The target is a YraN family protein from Slackia: MCNNSLFEKAVKASARFLERRGYEVAEQNWSPEGSDESVPLIAYDDDTLVFIDVKVRNGAEGFAPEAETDREAMEVLAAKYLAETDVDPDFRVRFDIISMMVIAESRALLRHHINAFSEAA

The starting binder is a nanobody: QVQLVESGGGLVQAGGSLKVSCAASGRRISIYPVAWFRQAPGKEREFVSGIRRGGGTEYADSVKGRFTISRDNTKNTVSLQMDSLKPEDTAVYYCAAIAQSLPTLSLPEDYKYWGQGTQVTVSS

The predicted pose of the binder on its target:
């Protein structure tokens, strides 16, 4: 069985990137029981629990736009995670997107869009 | 990176009580499932008790009803209250942590972060 899917490699690479930036990675590809949907990464950035979508593209197509992330699906998954872990309600929650673009066999560019679900007031 | 330091070990008579604590630095303890393991000389490290991020607890059968695990987020510690101590409880007690959710807390190979241990000695 091959475990070389581009997405799985991107999630692993993103987890390593976050760890180098001081995050504590808690979950990779977390799903609620009985669901086909998953959150690619869940990590702690100091006092903030961060739910992170991961996008990956090949070649010159450029980075995936933020609009490709299903915000509502991510928010539902985050709510299910919080219910299962009984996290303190004063704990901050944030949604990020990591976009990767593969430019060669073993090279990729990475953008980390911190707080991607925020809206201007 | 989190650093874990155990304290509170010592010498106690059989039937007595002792509280050991695991203090975390660098990260909030509340983001981790945390477990206590113990190791007596010449024996394998064995599970004692664990606490999940959400507060759920597990206990080894040999300590159920005698030991109580708890977490204090203000002090950034996980503690193990040990009552009705027996000589066979004599061991070095280690706390361990990992940020991932675990199906069971009892497997030492699942844990990434470990303290250096605190000695508990129960005299007869």

Residues are numbered sequentially along each chain, not by an antibody scheme. All structures and binding outcomes here are predictions from modelled complexes, not measurements.

The site is an acidic patch of target strands and loops. From the binder's CDR1 loop, Arg27 and Tyr32 engage target Glu24, Arg28 pairs with target Asp47, and Ile31 rests against target Glu24, Tyr44 and Phe91. From CDR3, Ala99 and Gln100 lie against target Ala26, while Ser101 and Tyr113 hydrogen-bond to target Glu27 and Glu24, respectively. This starting design is the current lead until another surpasses it.

If the binder is given A99L and S101G, it is predicted to bind the target far worse. Its Ala99 sits against target Glu24 and Ala26, where leucine may not fit, and glycine removes the hydroxyl that Ser101 offers target Glu27. No reliable complex emerges, so neither replacement can be singled out.

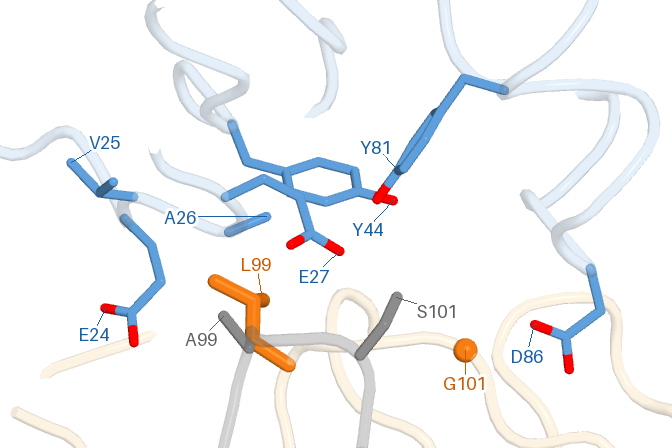
A99L and S101G near target Glu24, Ala26 and Glu27, with old side chains gray, new ones orange and target residues blue. Only one of the repeated predictions is pictured each time, with dashes for its possible hydrogen bonds; only those that persist from model to model count as bonds in the text.

In the R27V and R28Y variant, the predicted bond with the target is far weaker than in the current lead. These CDR1 arginines form salt bridges with target Glu24 and Asp47, and Arg27 also hydrogen-bonds to the target's Gly22 backbone. The variant finds no dependable position, plausibly because two positive charges vanish from an acidic site.

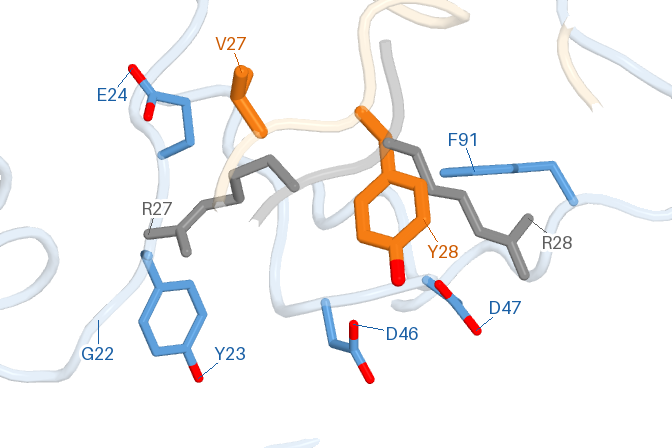
R27V and R28Y, overlaid on the earlier pose, near target Gly22, Glu24 and Asp47.

In silico, A99W with Y113R should sharply lower affinity for the target. Binder Ala99 and Tyr113 both touch target Glu24. Arginine might seem a natural partner for glutamate, but it sacrifices the tyrosine's ring and hydroxyl, while tryptophan demands much more room than alanine. How the variant would sit is uncertain.

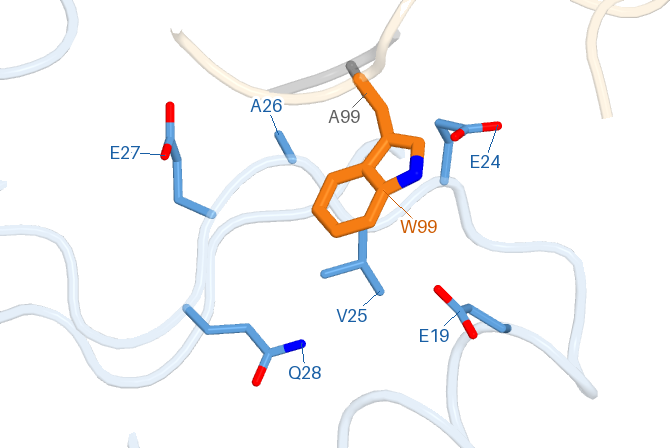
A99W, overlaid on the earlier pose, near target Glu24, Val25 and Ala26.

Given G56R and P103R, the binder is predicted to bind better. Neither original residue holds a steady contact. The new Arg56, in CDR2, forms a salt bridge with Asp86 in a target loop, whereas Arg103 in CDR3 finds no lasting partner. The bridge is the visible explanation, though added positive charge may help more generally. This design becomes the current lead.

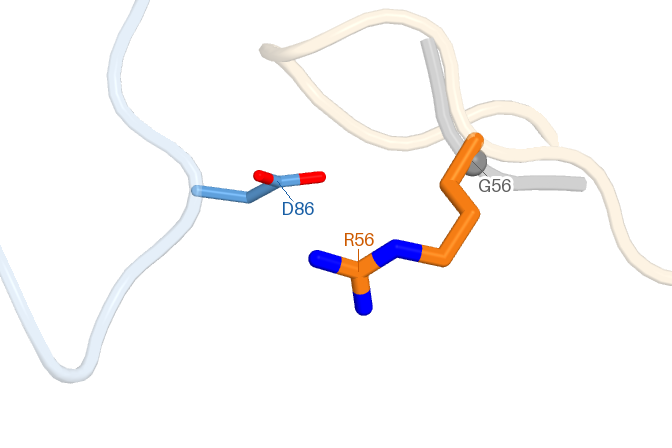
G56R beside target Asp86, with the old binder overlaid on the new pose.

In the R28P and A99L variant, modelled binding is far weaker than in the current lead, with no convincing arrangement of the two proteins. Proline removes the binder's bridge to target Asp47 and constrains the CDR1 backbone. Leucine again puts bulk against target Glu24 and Ala26. Either could be responsible.

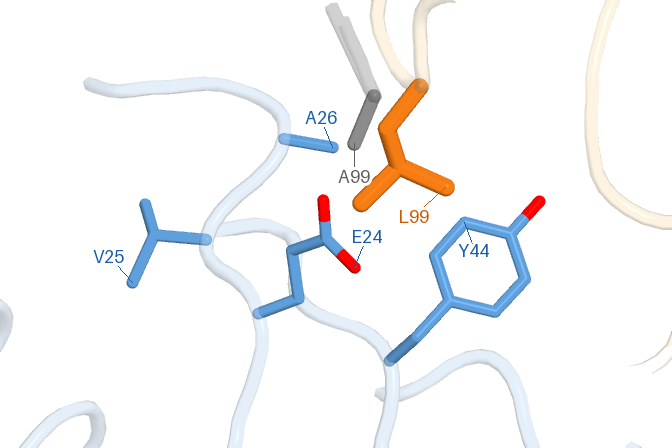
A99L near target Glu24, Ala26 and Tyr44.

In silico, I31G with Q100M should greatly reduce affinity. Binder Ile31 covers target Glu24, Tyr44 and Phe91, whereas Gln100 now only grazes target Ala26 and Glu27. The model cannot place the variant reliably, but the likelier culprit is glycine, which leaves no side chain to meet the aromatic rings.

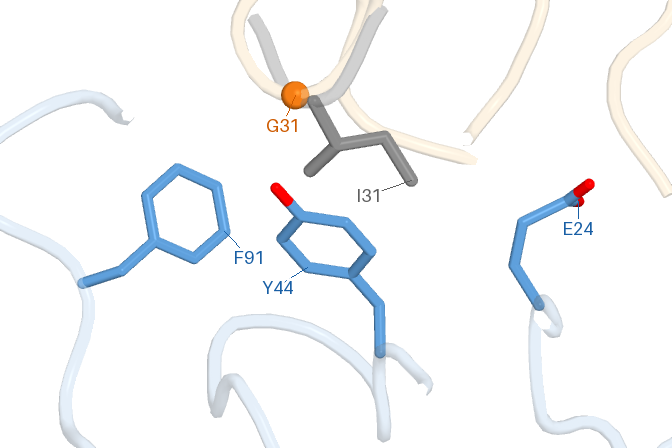
I31G, overlaid on the earlier pose, near target Glu24, Tyr44 and Phe91.

If the binder receives G54L and R56K, it is expected to bind far worse. Its Gly54 makes a backbone-to-backbone hydrogen bond with target Asp86, the residue that Arg56 also engages. Lysine keeps the charge, so suspicion falls on leucine crowding this close approach, although there is no trustworthy complex to confirm it.

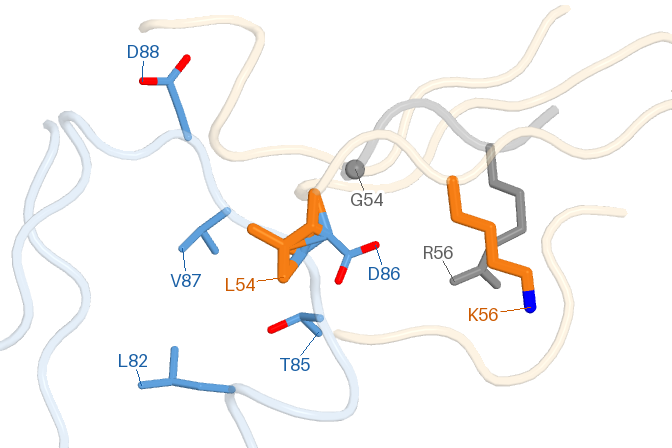
G54L and R56K near target Thr85, Asp86 and Val87.

In the P33T and S101G variant, the predicted bond is far stronger than in the current lead. The local contacts do not explain this: binder position 33 has no steady partner before or after, and Gly101 gives up serine's hydrogen bonds to target Glu27, only brushing that residue and target Thr85. The gains appear in CDR2, where Arg52 bridges to target Asp86 and Arg53 hydrogen-bonds to target Tyr81 and the Thr85 backbone. Perhaps the replacements let the loops settle differently. Both are kept, and S101G, seen earlier alongside A99L, is evidently tolerable in this setting.

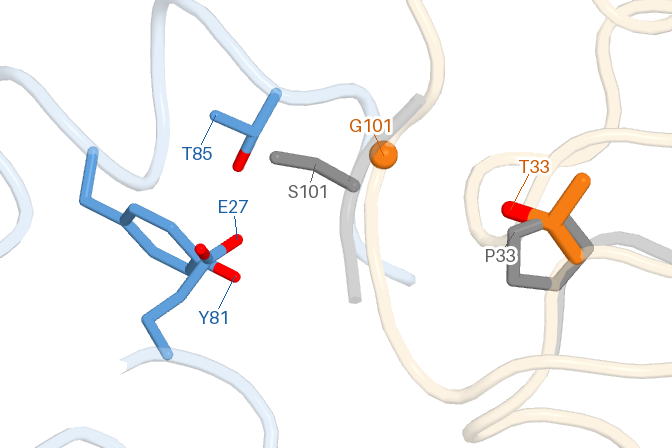
P33T and S101G, with target Glu27, Tyr81 and Thr85.

In silico, R27K with G101H should raise affinity. Binder Lys27 trades arginine's salt bridge with target Glu24 for a hydrogen bond to the target's Gly22 backbone. His101 restores a backbone hydrogen bond to target Glu27, leans on Thr85 and hydrogen-bonds to Asp86, linking the target's strand and loop. Elsewhere, binder Lys112 gains a bridge to target Glu19, while Arg53 and Gln100 lose hydrogen bonds to target Thr85 and Ala26, respectively. The richer contacts at 101 may outweigh those losses, and this design takes over as the current lead.

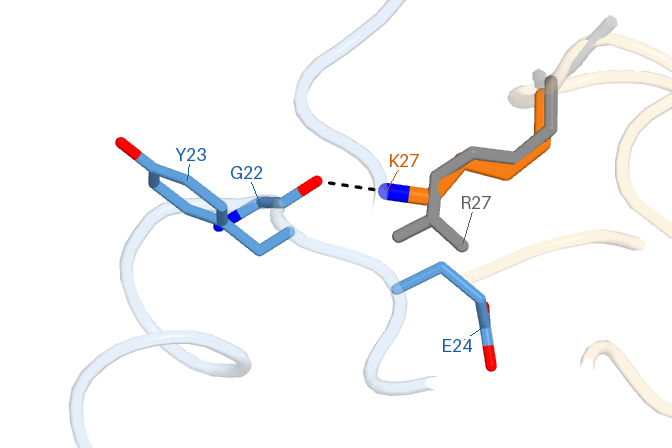
R27K near target Gly22, Tyr23 and Glu24.

With R28K, Y32T and R103S, the binder is predicted to bind far worse. Its Arg28 now lies along target Asp46 and Asp47, bridging to Asp46, and lysine may reproduce that poorly. Threonine cannot match the reach of Tyr32 over target Glu24, while Arg103 has only a glancing contact with target Glu33 to lose. No clear binding mode survives to separate these effects.

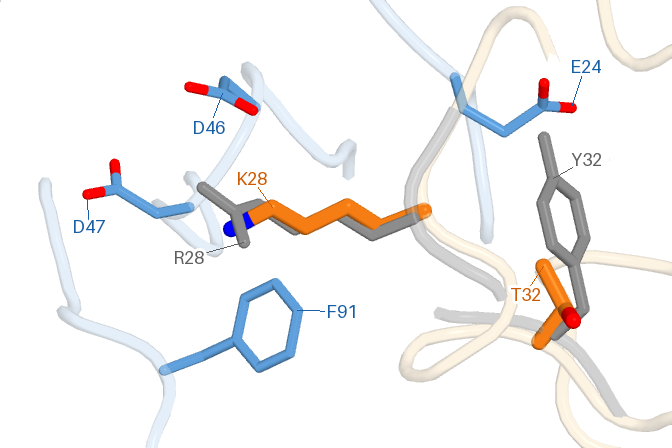
R28K and Y32T, overlaid on the earlier pose, near target Glu24, Asp46 and Asp47.

In the S30R, Y32H and T33Y variant, computed binding is far weaker than in the current lead, and the placement is unreliable. Binder Ser30 skims target Asp88 and Phe91, and Thr33 skims target Asp86, so much larger residues may collide there. Histidine also offers target Glu24 a smaller, more polar ring than Tyr32 does.

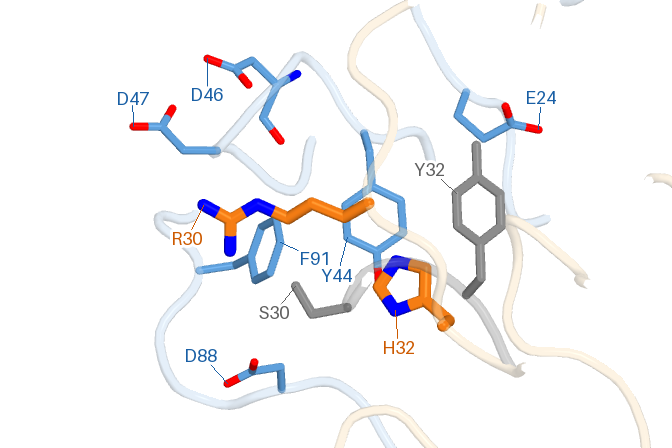
S30R and Y32H, overlaid on the earlier pose, near target Glu24, Asp88 and Phe91.

In silico, K27W with R56D should lower affinity. Binder Trp27 loses the hydrogen bond to target Gly22 but spreads across target Tyr23, Glu24 and Tyr44 through Asp46. Binder Arg56 only brushes target Asp86 at this stage, and aspartate makes no steady contact. Nearby, binder Arg52 loses its bridge to Asp86, although Arg53 regains hydrogen bonds to target Thr85. Broader contact apparently cannot offset making the binder less positive against an acidic surface.

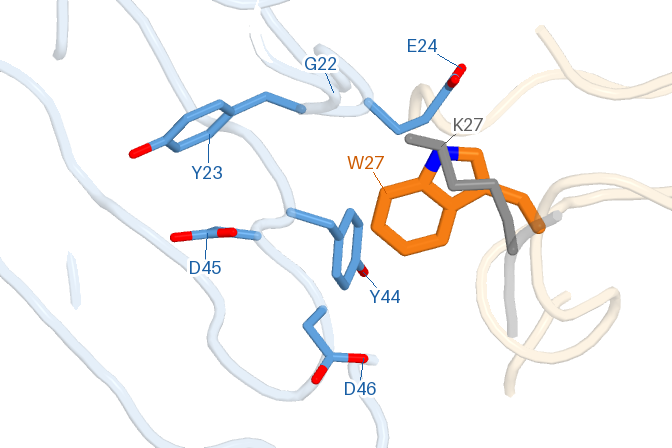
K27W near target Gly22, Tyr23, Glu24 and Tyr44.

If given R28F and Y113R, the binder is expected to bind worse. Its Phe28 still lies against target Asp46 and Asp47 but cannot form a salt bridge. Arg113 hardly reaches target Glu24, losing tyrosine's hydrogen bond and close fit. A new bridge from binder Arg103 to target Glu33 seems insufficient compensation, suggesting that a charge's placement matters as well as its sign.

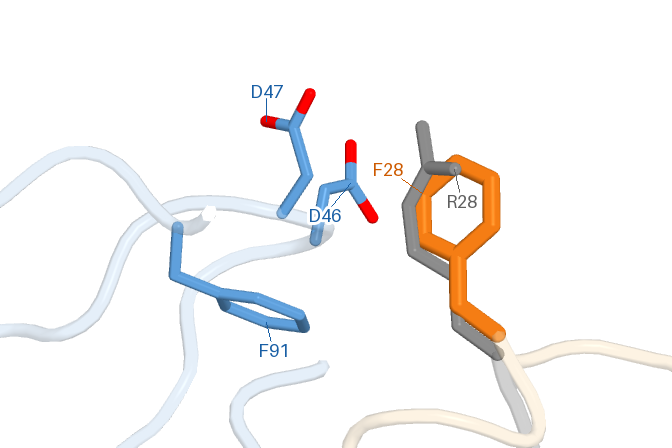
R28F near target Asp46, Asp47 and Phe91.

In the S30N, I31V and Y32F variant, the predicted bond is stronger than in the current lead. Binder Asn30 turns a marginal contact into a hydrogen bond with target Asp88 and a close fit against Asp88 and Phe91. Val31 keeps isoleucine's partners, and Phe32 still covers target Glu24, so the lost hydroxyl appears dispensable. Binder Lys27 shifts from target Gly22 to a bridge with Glu24, and binder Arg53 exchanges target Tyr44 and Val87 for Thr85. Asn30 is a plausible source of the gain but is not tested alone. All three replacements are carried forward.

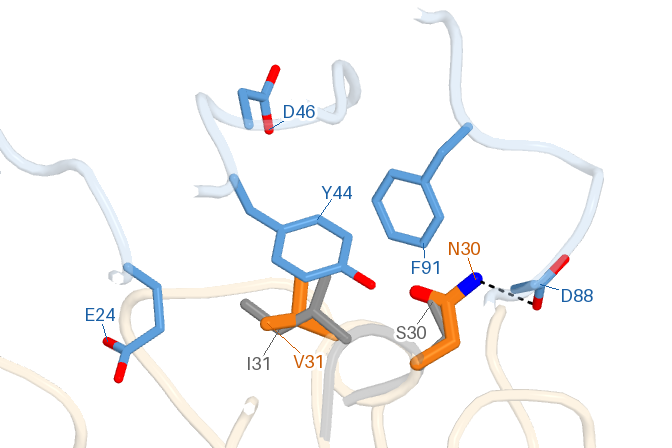
S30N and I31V near target Glu24, Tyr44, Asp88 and Phe91.

In silico, G54F, H101Y and Y113R together should lower affinity steeply, and no credible complex forms. Phenylalanine puts bulk where the binder's backbone meets target Asp86, tyrosine enlarges the residue beside target Glu27 and Thr85, and arginine again displaces the binder's ring from target Glu24. Any of these could contribute.

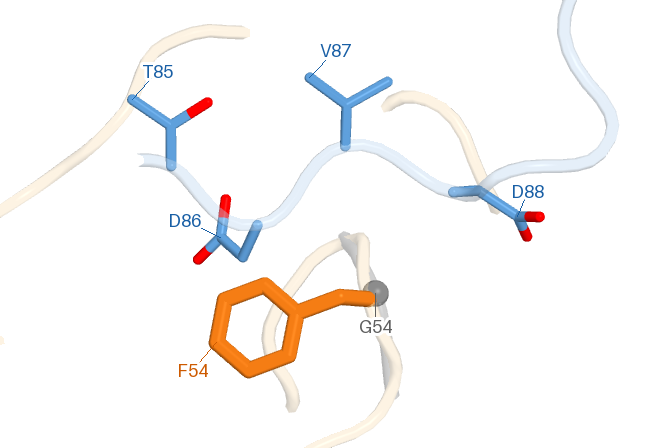
G54F, overlaid on the earlier pose, near target Thr85, Asp86 and Asp88.

Given A99W and Q100L, the binder is predicted to bind far worse. Its Ala99 now nestles against target Ala26 and Tyr44, while Gln100 makes only slight contact with target Ala26 and Glu27. The variant has no well-defined position. Every design enlarging residue 99 has fared this way, which suggests a tight space, though each also carries another replacement.

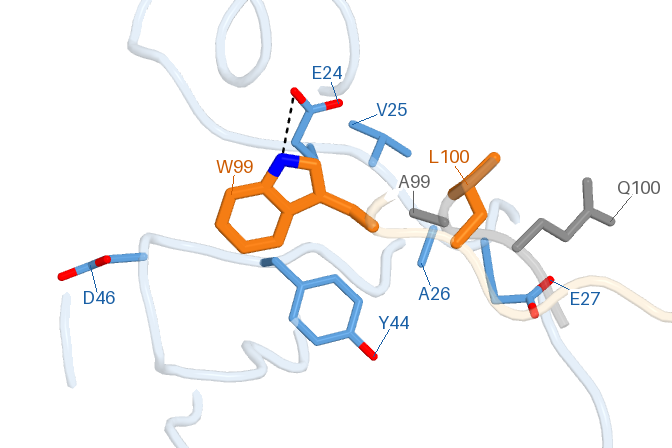
A99W and Q100L near target Ala26, Glu27 and Tyr44.

The best design overall, predicted to bind far better than the start through a confidently modelled interface, carries R27K, S30N, I31V, Y32F, P33T, G56R, S101H and P103R: QVQLVESGGGLVQAGGSLKVSCAASGKRINVFTVAWFRQAPGKEREFVSGIRRGGRTEYADSVKGRFTISRDNTKNTVSLQMDSLKPEDTAVYYCAAIAQHLRTLSLPEDYKYWGQGTQVTVSS

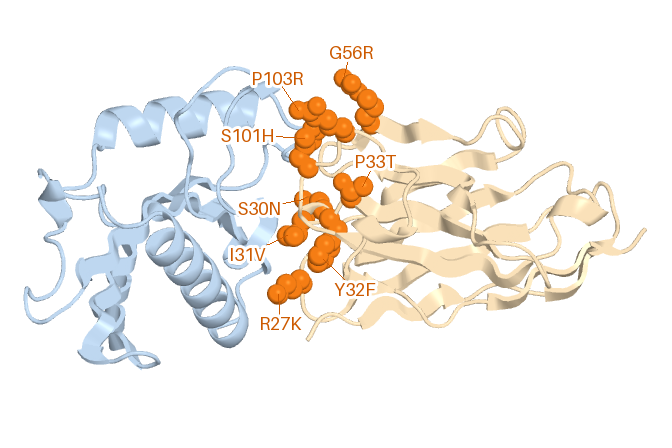
The final complex, with the target pale blue, the binder pale orange and side chains that differ from the start as orange spheres.

The predictions favor a binder that meets this target's acidic residues with well-placed positive charges. Binder Lys27 and Lys112 pair with target Glu24, Lys112 also with Glu19, Arg28 with Asp46, Arg52 and Arg53 with Asp86, and framework Arg71 with Asp88. They also favor rings at binder positions 32 and 113, phenylalanine and tyrosine respectively, against target Glu24, and a branched hydrophobic residue at 31 against target Tyr44 and Phe91. Modest polar side chains suit the remaining contacts: binder Asn30 at target Asp88, and His101 between target Glu27 and Thr85.

Binder positions 54 and 99 appear best left as glycine and alanine, where the chains approach closely. The predictions discourage bulk there, removing the charge at 27 or 28, an acid at 56, and giving up the side chain at 31 or the six-membered rings at 32 and 113. Because the replacements always come in combinations, these preferences remain inferences.